Q: The target is a secreted protein with this sequence: MRPLLAALSLGLLAACTAKPVPTPASAPAAATCTDPKVEEEWLQHPAGLCGMPDDVRALVDDYDTCVHFAGEEPYDADRRHEIEVAVAQFCTPAPARLAKLMQQYRNDAHISQWLRQYAVQAELQPAD

The starting minibinder is: SEVDELVEELTKNPEELTSEEVAERIKALDDAVVAVKQAGVNVQEPMEKLFEAVKYLRRILKEKQEEEKNQ

Modelled complex:
Amino acid sequence: MRPLLAALSLGLLAACTAKPVPTPASAPAAATCTDPKVEEEWLQHPAGLCGMPDDVRALVDDYDTCVHFAGEEPYDADRRHEIEVAVAQFCTPAPARLAKLMQQYRNDAHISQWLRQYAVQAELQPAD
Amino acid sequence: SEVDELVEELTKNPEELTSEEVAERIKALDDAVVAVKQAGVNVQEPMEKLFEAVKYLRRILKEKQEEEKNQ
């Protein structure tokens, strides 16, 4: 007796009110992205970072974090270890990640050119 | 925001600190960098604030360490 009413009352009535509002109209992520201007020359990126795909931007963000930690002189052995952990997380994977993105976007002239310019400016050698 | 409050607190009056105390503040800001990275999307602004705060304190730390070497 009870299973029939419970199944109907939850699923069907709410579905009619869930009118699909296009998600793209409410995705303001590009509106908050500006090409960063950092005082340190080594964190500067080619123009148009905000126009790059999310996976390219994620690599750049992680590698900026890498350069941030790698630029610190450790003041003791515990701090040296903490920096080494961060380097392993953010620096060590970057050559392979760049190489993968270059291969993934090899047929997109705009993204490919941007990635090659980034590799030079960031001094990030793509892995073989 | 939590990042704004942290940056304000940890960059306040660094001239009154020892080099060890400045280094501890740098560690706290860098722990926040890792935490913000783990939160994910839309983190560019808080990350830039944390990077600038650490850069400022690193300069102070370097100056204090040079003073200590010249004693």

A: All structures and effects on binding here are computed predictions, with nothing measured.

Q: What does K37Y/M47Y do?

A: On binder helix 2, Lys37 forms salt bridges with target Asp61 and Asp62; on helix 3, Met47 grazes target Thr65. The pair is expected to reduce affinity sharply. No reliable pose emerges, and neither mutation can be blamed alone.

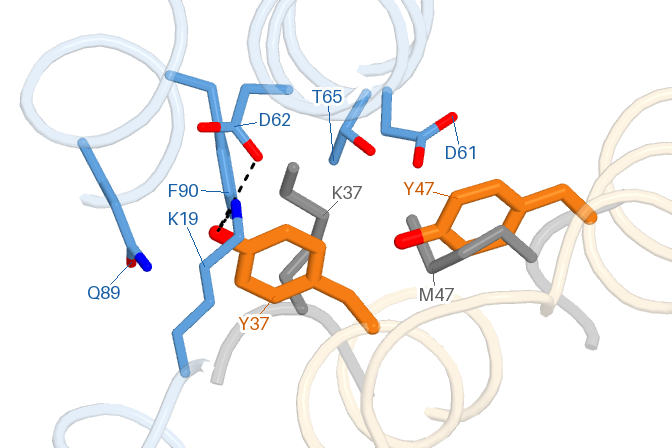
K37Y/M47Y, with old side chains gray, new ones orange, and target residues including Asp61, Asp62 and Thr65 blue. Only one of the repeated predictions is pictured each time, with dashes for its possible hydrogen bonds; the discussion ignores those that don't recur across predictions.

Q: And V33Y?

A: Val33, on binder helix 2, rests against target Phe69. Expected affinity falls steeply. The binder cannot be placed confidently; perhaps tyrosine is too large here.

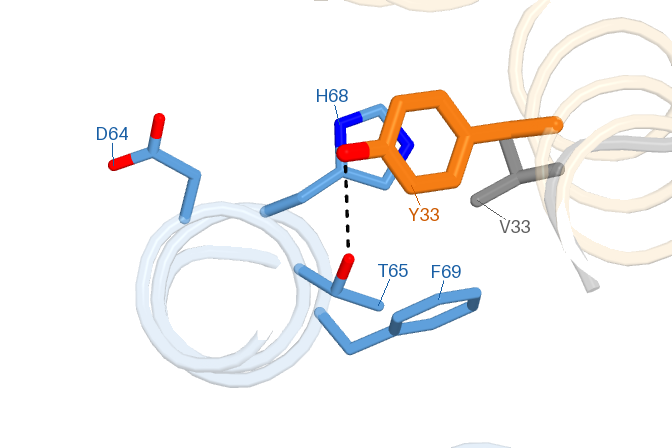
V33Y near target His68 and Phe69.

Q: What about D30K/K55N?

A: Binder Asp30, on helix 2, hydrogen-bonds to target His68 and pairs with Arg79, while Lys55 on binder helix 3 touches target Glu40. A large reduction in affinity is expected, with no dependable pose. Lysine might repel Arg79, though its effect is not isolated.

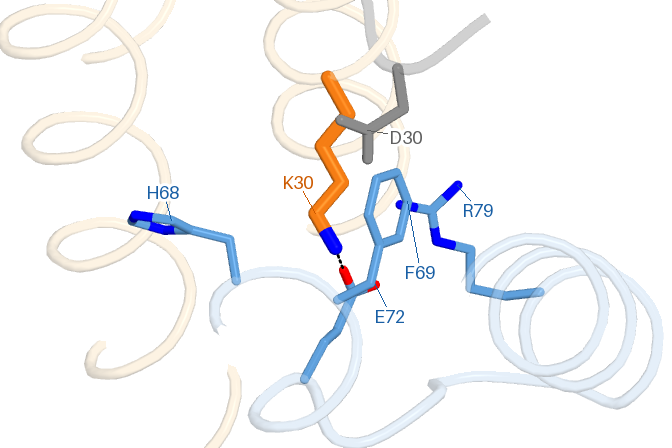
D30K near target His68 and Arg79.

Q: How does D30F/F51H fare?

A: Besides Asp30, this replaces Phe51 on binder helix 3, which lies against target Asp64, Thr65 and His68. It is expected to reduce affinity greatly. The pose is uncertain, but losing both a salt bridge and hydrophobic packing is a plausible cause.

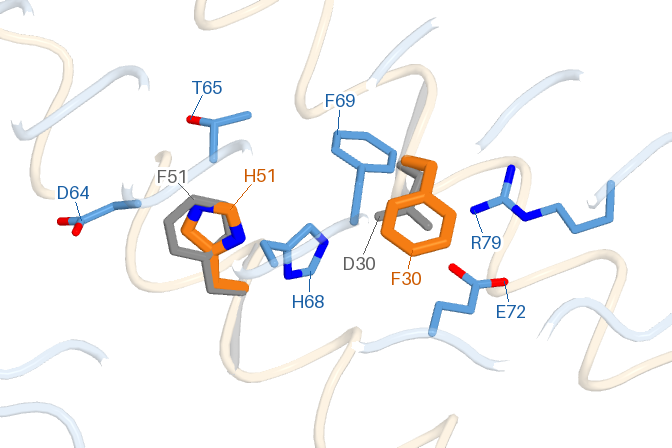
D30F/F51H overlaid on the reference pose, near target Thr65, His68 and Arg79.

Q: What happens with K37R?

A: Binder Lys37 touches target Thr65 and Phe90 as well as the two aspartates. Arginine is expected to enhance affinity greatly, and this candidate becomes the reference. Arg37 contacts target Asp61, Asp62 and Phe90, keeping only the Asp62 salt bridge. The pose shifts and binder Gln44 gains a hydrogen bond to target Asp61, so the benefit may lie in the overall fit.

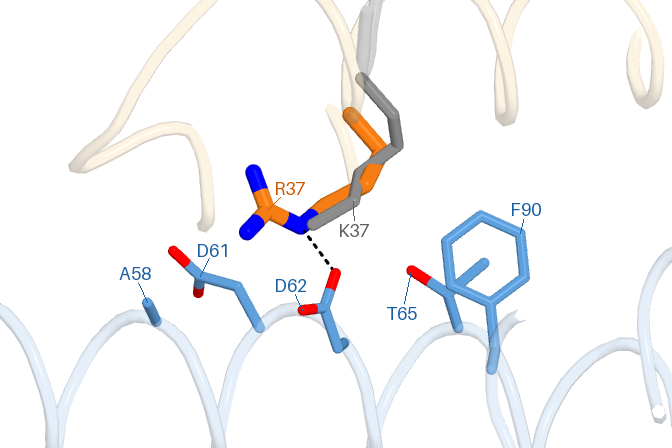
K37R near target Asp61, Asp62 and Phe90.

Q: And K27Y/N42H?

A: Lys27, on binder helix 2, pairs with target Glu82, and binder loop residue Asn42 hydrogen-bonds to target Arg57. Reduced affinity is expected. His42 keeps that bond, but Tyr27 trades the salt bridge for contact with target Arg79. That may contribute, as may lost hydrogen bonds from binder Ala23 and Gln44 to target Tyr75 and Asp61.

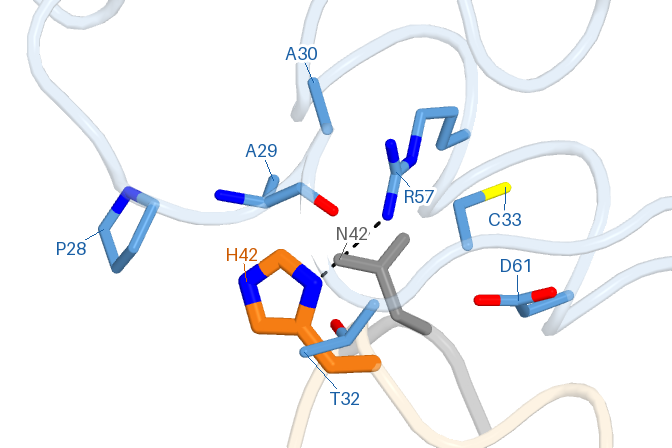
N42H near target Ala29 and Arg57.

Q: What does R37F do?

A: It removes the binder arginine paired with target Asp62. Expected affinity drops heavily, and no trustworthy pose results. A nonpolar ring probably suits these acidic surroundings poorly.

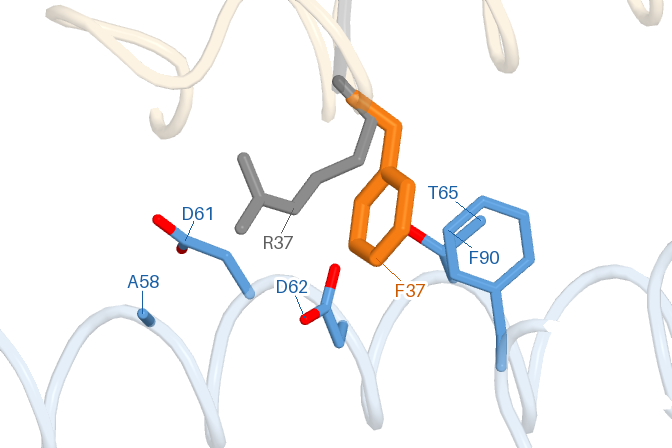
R37F overlaid on the reference pose, near target Asp61, Asp62 and Phe90.

Q: How about R37A/Q38I?

A: The same arginine goes, along with neighboring Gln38, which skims target Gln89. Affinity is expected to stay about the same, so the reference stands. Ala37 sits against target Thr65 and Phe90, and Ile38 remains peripheral. The salt bridge appears dispensable, at least in this pairing.

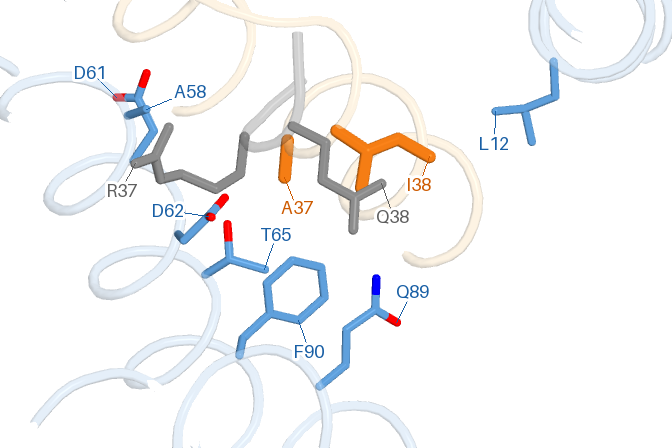
R37A/Q38I near target Thr65, Gln89 and Phe90.

Q: And E48R/K55L?

A: On binder helix 3, Glu48 touches target Pro36, and Lys55 now forms a salt bridge with target Glu40. These mutations are expected to reduce affinity. Arg48 meets target Val38, while Leu55 touches Glu40 without pairing charges, a possible source of the loss.

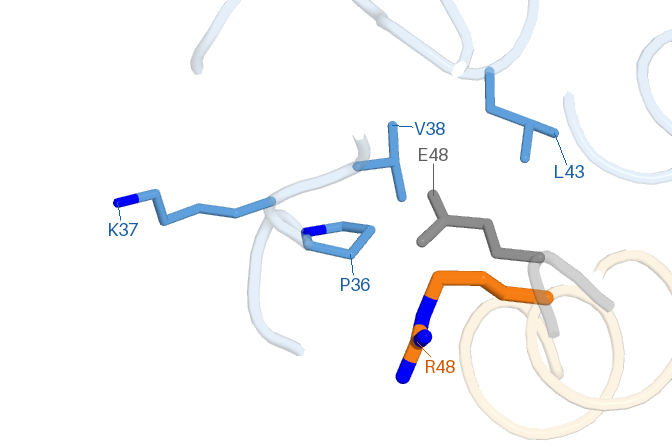
E48R near target Pro36 and Val38.

Q: What comes of K27R/D30N?

A: Binder Lys27 and Asp30 pair with target Glu82 and Arg79, respectively. Much lower affinity is expected, and the pose is unresolved. Arginine retains its position's charge whereas asparagine does not, making D30N the likelier cause, though it is not isolated.

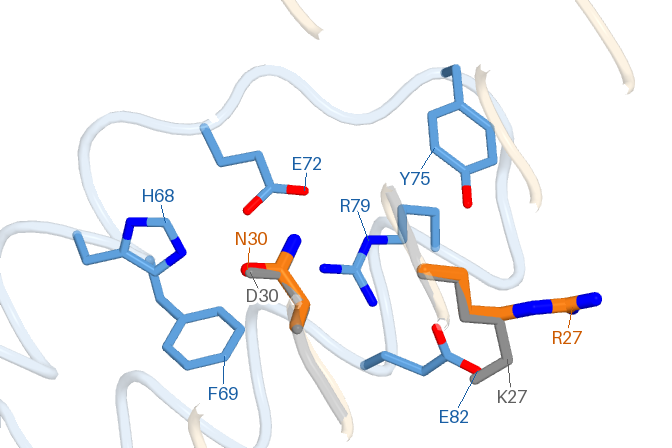
K27R/D30N overlaid on the reference pose, near target Arg79 and Glu82.

Q: What about D30Y?

A: Binder Asp30 touches target Phe69 while bonding to His68 and Arg79. This mutation alone is expected to reduce affinity severely. No convincing pose appears, which suggests that a bulky ring cannot replace the small carboxylate.

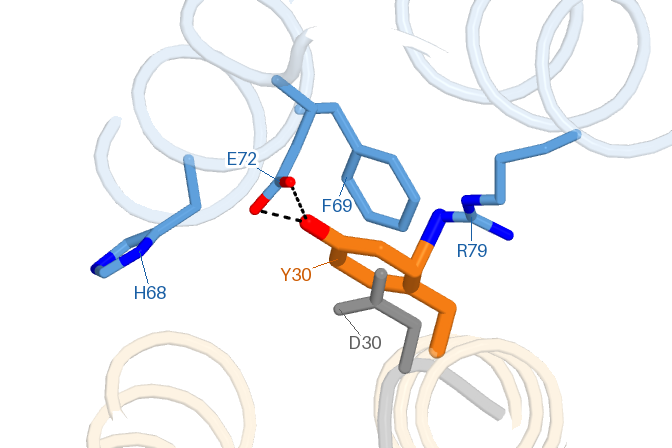
D30Y near target His68, Phe69 and Arg79.

Q: And R37H?

A: Binder Arg37 lies against target Asp61, Asp62 and Phe90. With histidine, expected affinity declines. A hydrogen bond replaces the Asp62 salt bridge, and binder Glu48 loses contact with target Pro36. Since the alanine candidate holds up, ring shape may matter more than lost charge.

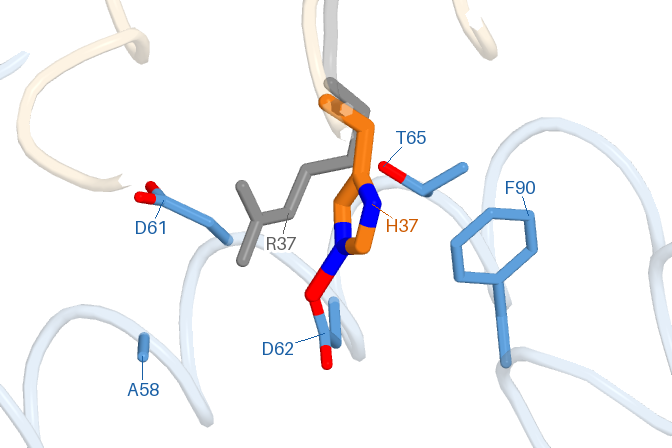
R37H near target Asp62 and Phe90.

Q: How does E45L fare?

A: Glu45, on binder helix 3, hardly reaches target Thr34. Essentially unchanged affinity is expected, and the mutation is not kept. Leu45 only brushes target Thr32 and Thr34, probably too lightly to matter.

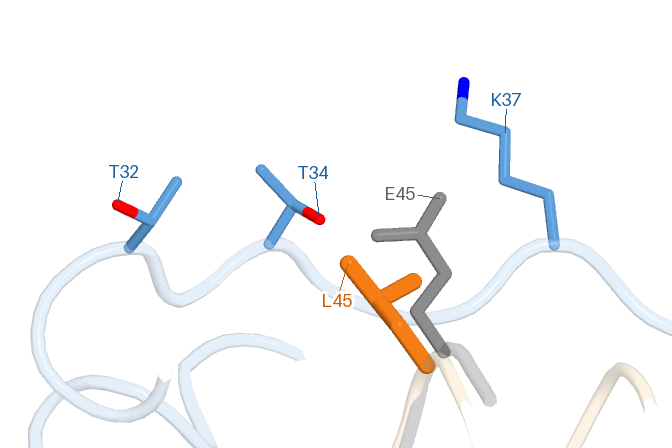
E45L near target Thr32 and Thr34.

Q: What does E48Y/E52K do?

A: Binder Glu48 touches target Pro36, and Glu52, a helical turn away, sits near the like charge of target Glu40. The pair is expected to enhance affinity and becomes the reference. Tyr48 spreads over target Pro36, Val38 and Leu43 and hydrogen-bonds to Asp64, while Lys52 just grazes Glu40. Added packing and relieved repulsion could both help.

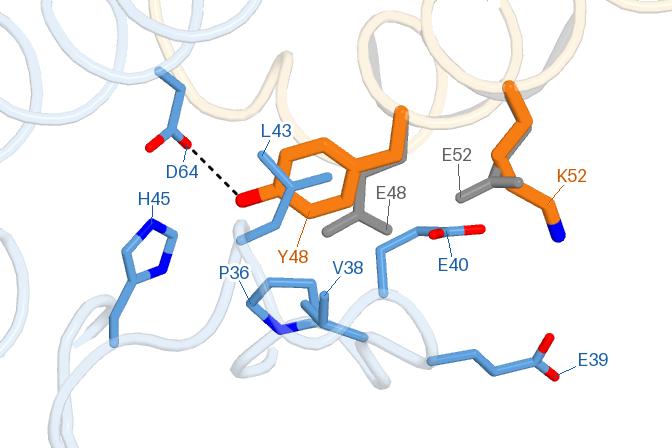
E48Y/E52K near target Val38, Glu40, Leu43 and Asp64.

Q: And F51H/R58K?

A: Binder Phe51 now nestles among target Trp42, Leu43, Asp64, Thr65 and His68. Further along that helix, Arg58 touches target Glu72 and bonds to the Glu73 backbone. A major reduction in affinity is expected. His51 hydrogen-bonds to His68 but otherwise retains only Trp42, and Lys58 loses Glu73. Thinner packing at either site may be responsible.

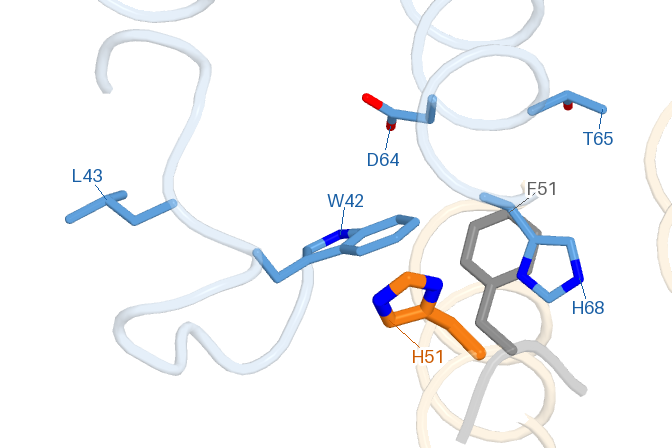
F51H near target Trp42, Leu43 and His68.

Q: What about G40Y/N42V?

A: In the binder loop, Gly40 lightly contacts target Asp61, and Asn42 bonds to target Arg57. This candidate is expected to reduce affinity greatly and has no reliable pose. Valine's side chain cannot hydrogen-bond, and the turn may need glycine's flexibility.

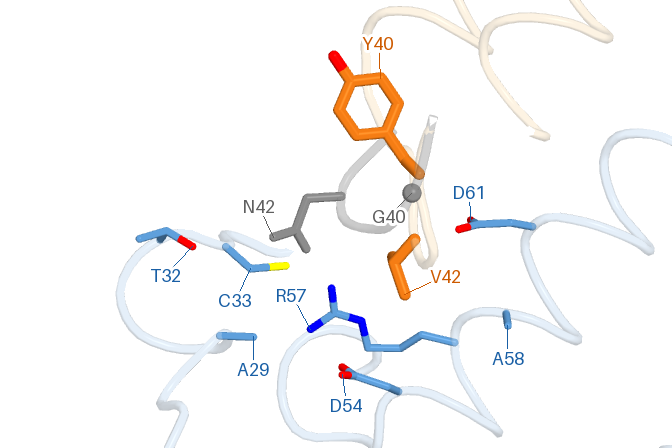
G40Y/N42V overlaid on the reference pose, near target Arg57 and Asp61.

Q: How does K52R/R58Q compare?

A: Binder Lys52 scarcely reaches target Glu40, while binder Arg58 contacts target Glu72 and Glu73. Enhanced affinity is expected, and both mutations enter the reference. Arg52 forms a salt bridge with Glu40, and Gln58 gives up Glu73 but hydrogen-bonds to Glu72. Either new bond could explain the gain.

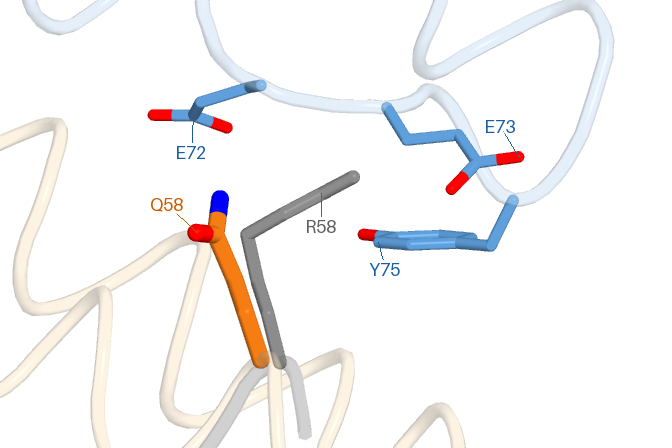
R58Q near target Glu72 and Glu73.

Q: And D30E?

A: Binder Asp30 still engages target His68, Phe69 and Arg79. Glutamate is expected to reduce affinity sharply. It keeps those contacts, but binder Ala23 loses packing against target Tyr75, as do binder Val33 and Val34 against Phe69. Despite new contacts elsewhere, the longer side chain may push this stretch of helix away.

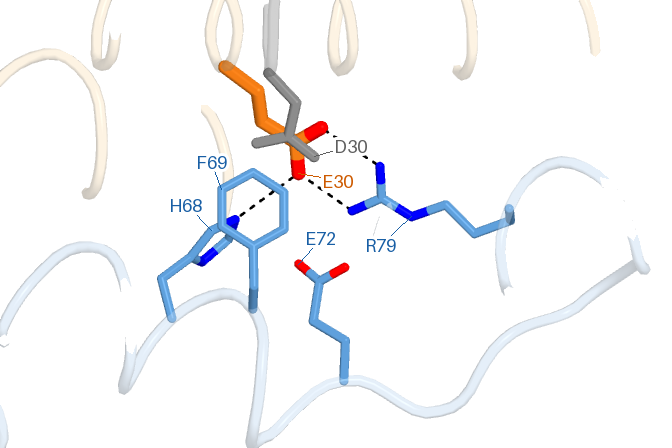
D30E near target His68, Phe69 and Arg79.

Q: Which candidate is best overall?

A: The one carrying K37R/E48Y/E52R/R58Q, which is expected to enhance affinity greatly over the start: SEVDELVEELTKNPEELTSEEVAERIKALDDAVVAVRQAGVNVQEPMYKLFRAVKYLQRILKEKQEEEKNQ

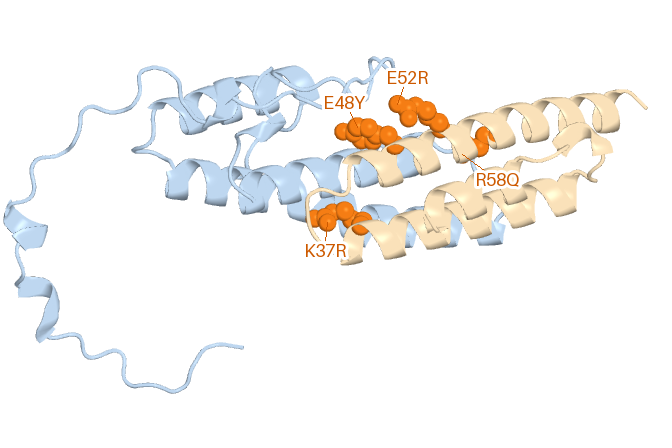
The final complex, with the target pale blue, the binder pale orange and the K37R/E48Y/E52R/R58Q side chains as orange spheres.

Q: What does this target want from a binder?

A: On binder helix 2, the predictions favor aspartate at 30, with the charge and length to suit target His68 and Arg79, and compact valine at 33 against target Phe69. At 37 they prefer arginine beside target Asp61 and Asp62, although alanine is tolerated alongside Q38I.

Evidence elsewhere comes from paired mutations. It favors tyrosine at 48 and phenylalanine at 51 around target Leu43, arginine at 52 facing target Glu40, and glutamine at 58 bonding to target Glu72. It also supports keeping binder Lys27, Gly40, Asn42 and Lys55. The predictions argue against rings at 30, 33 or 37, and against lengthening binder Asp30 by even one carbon.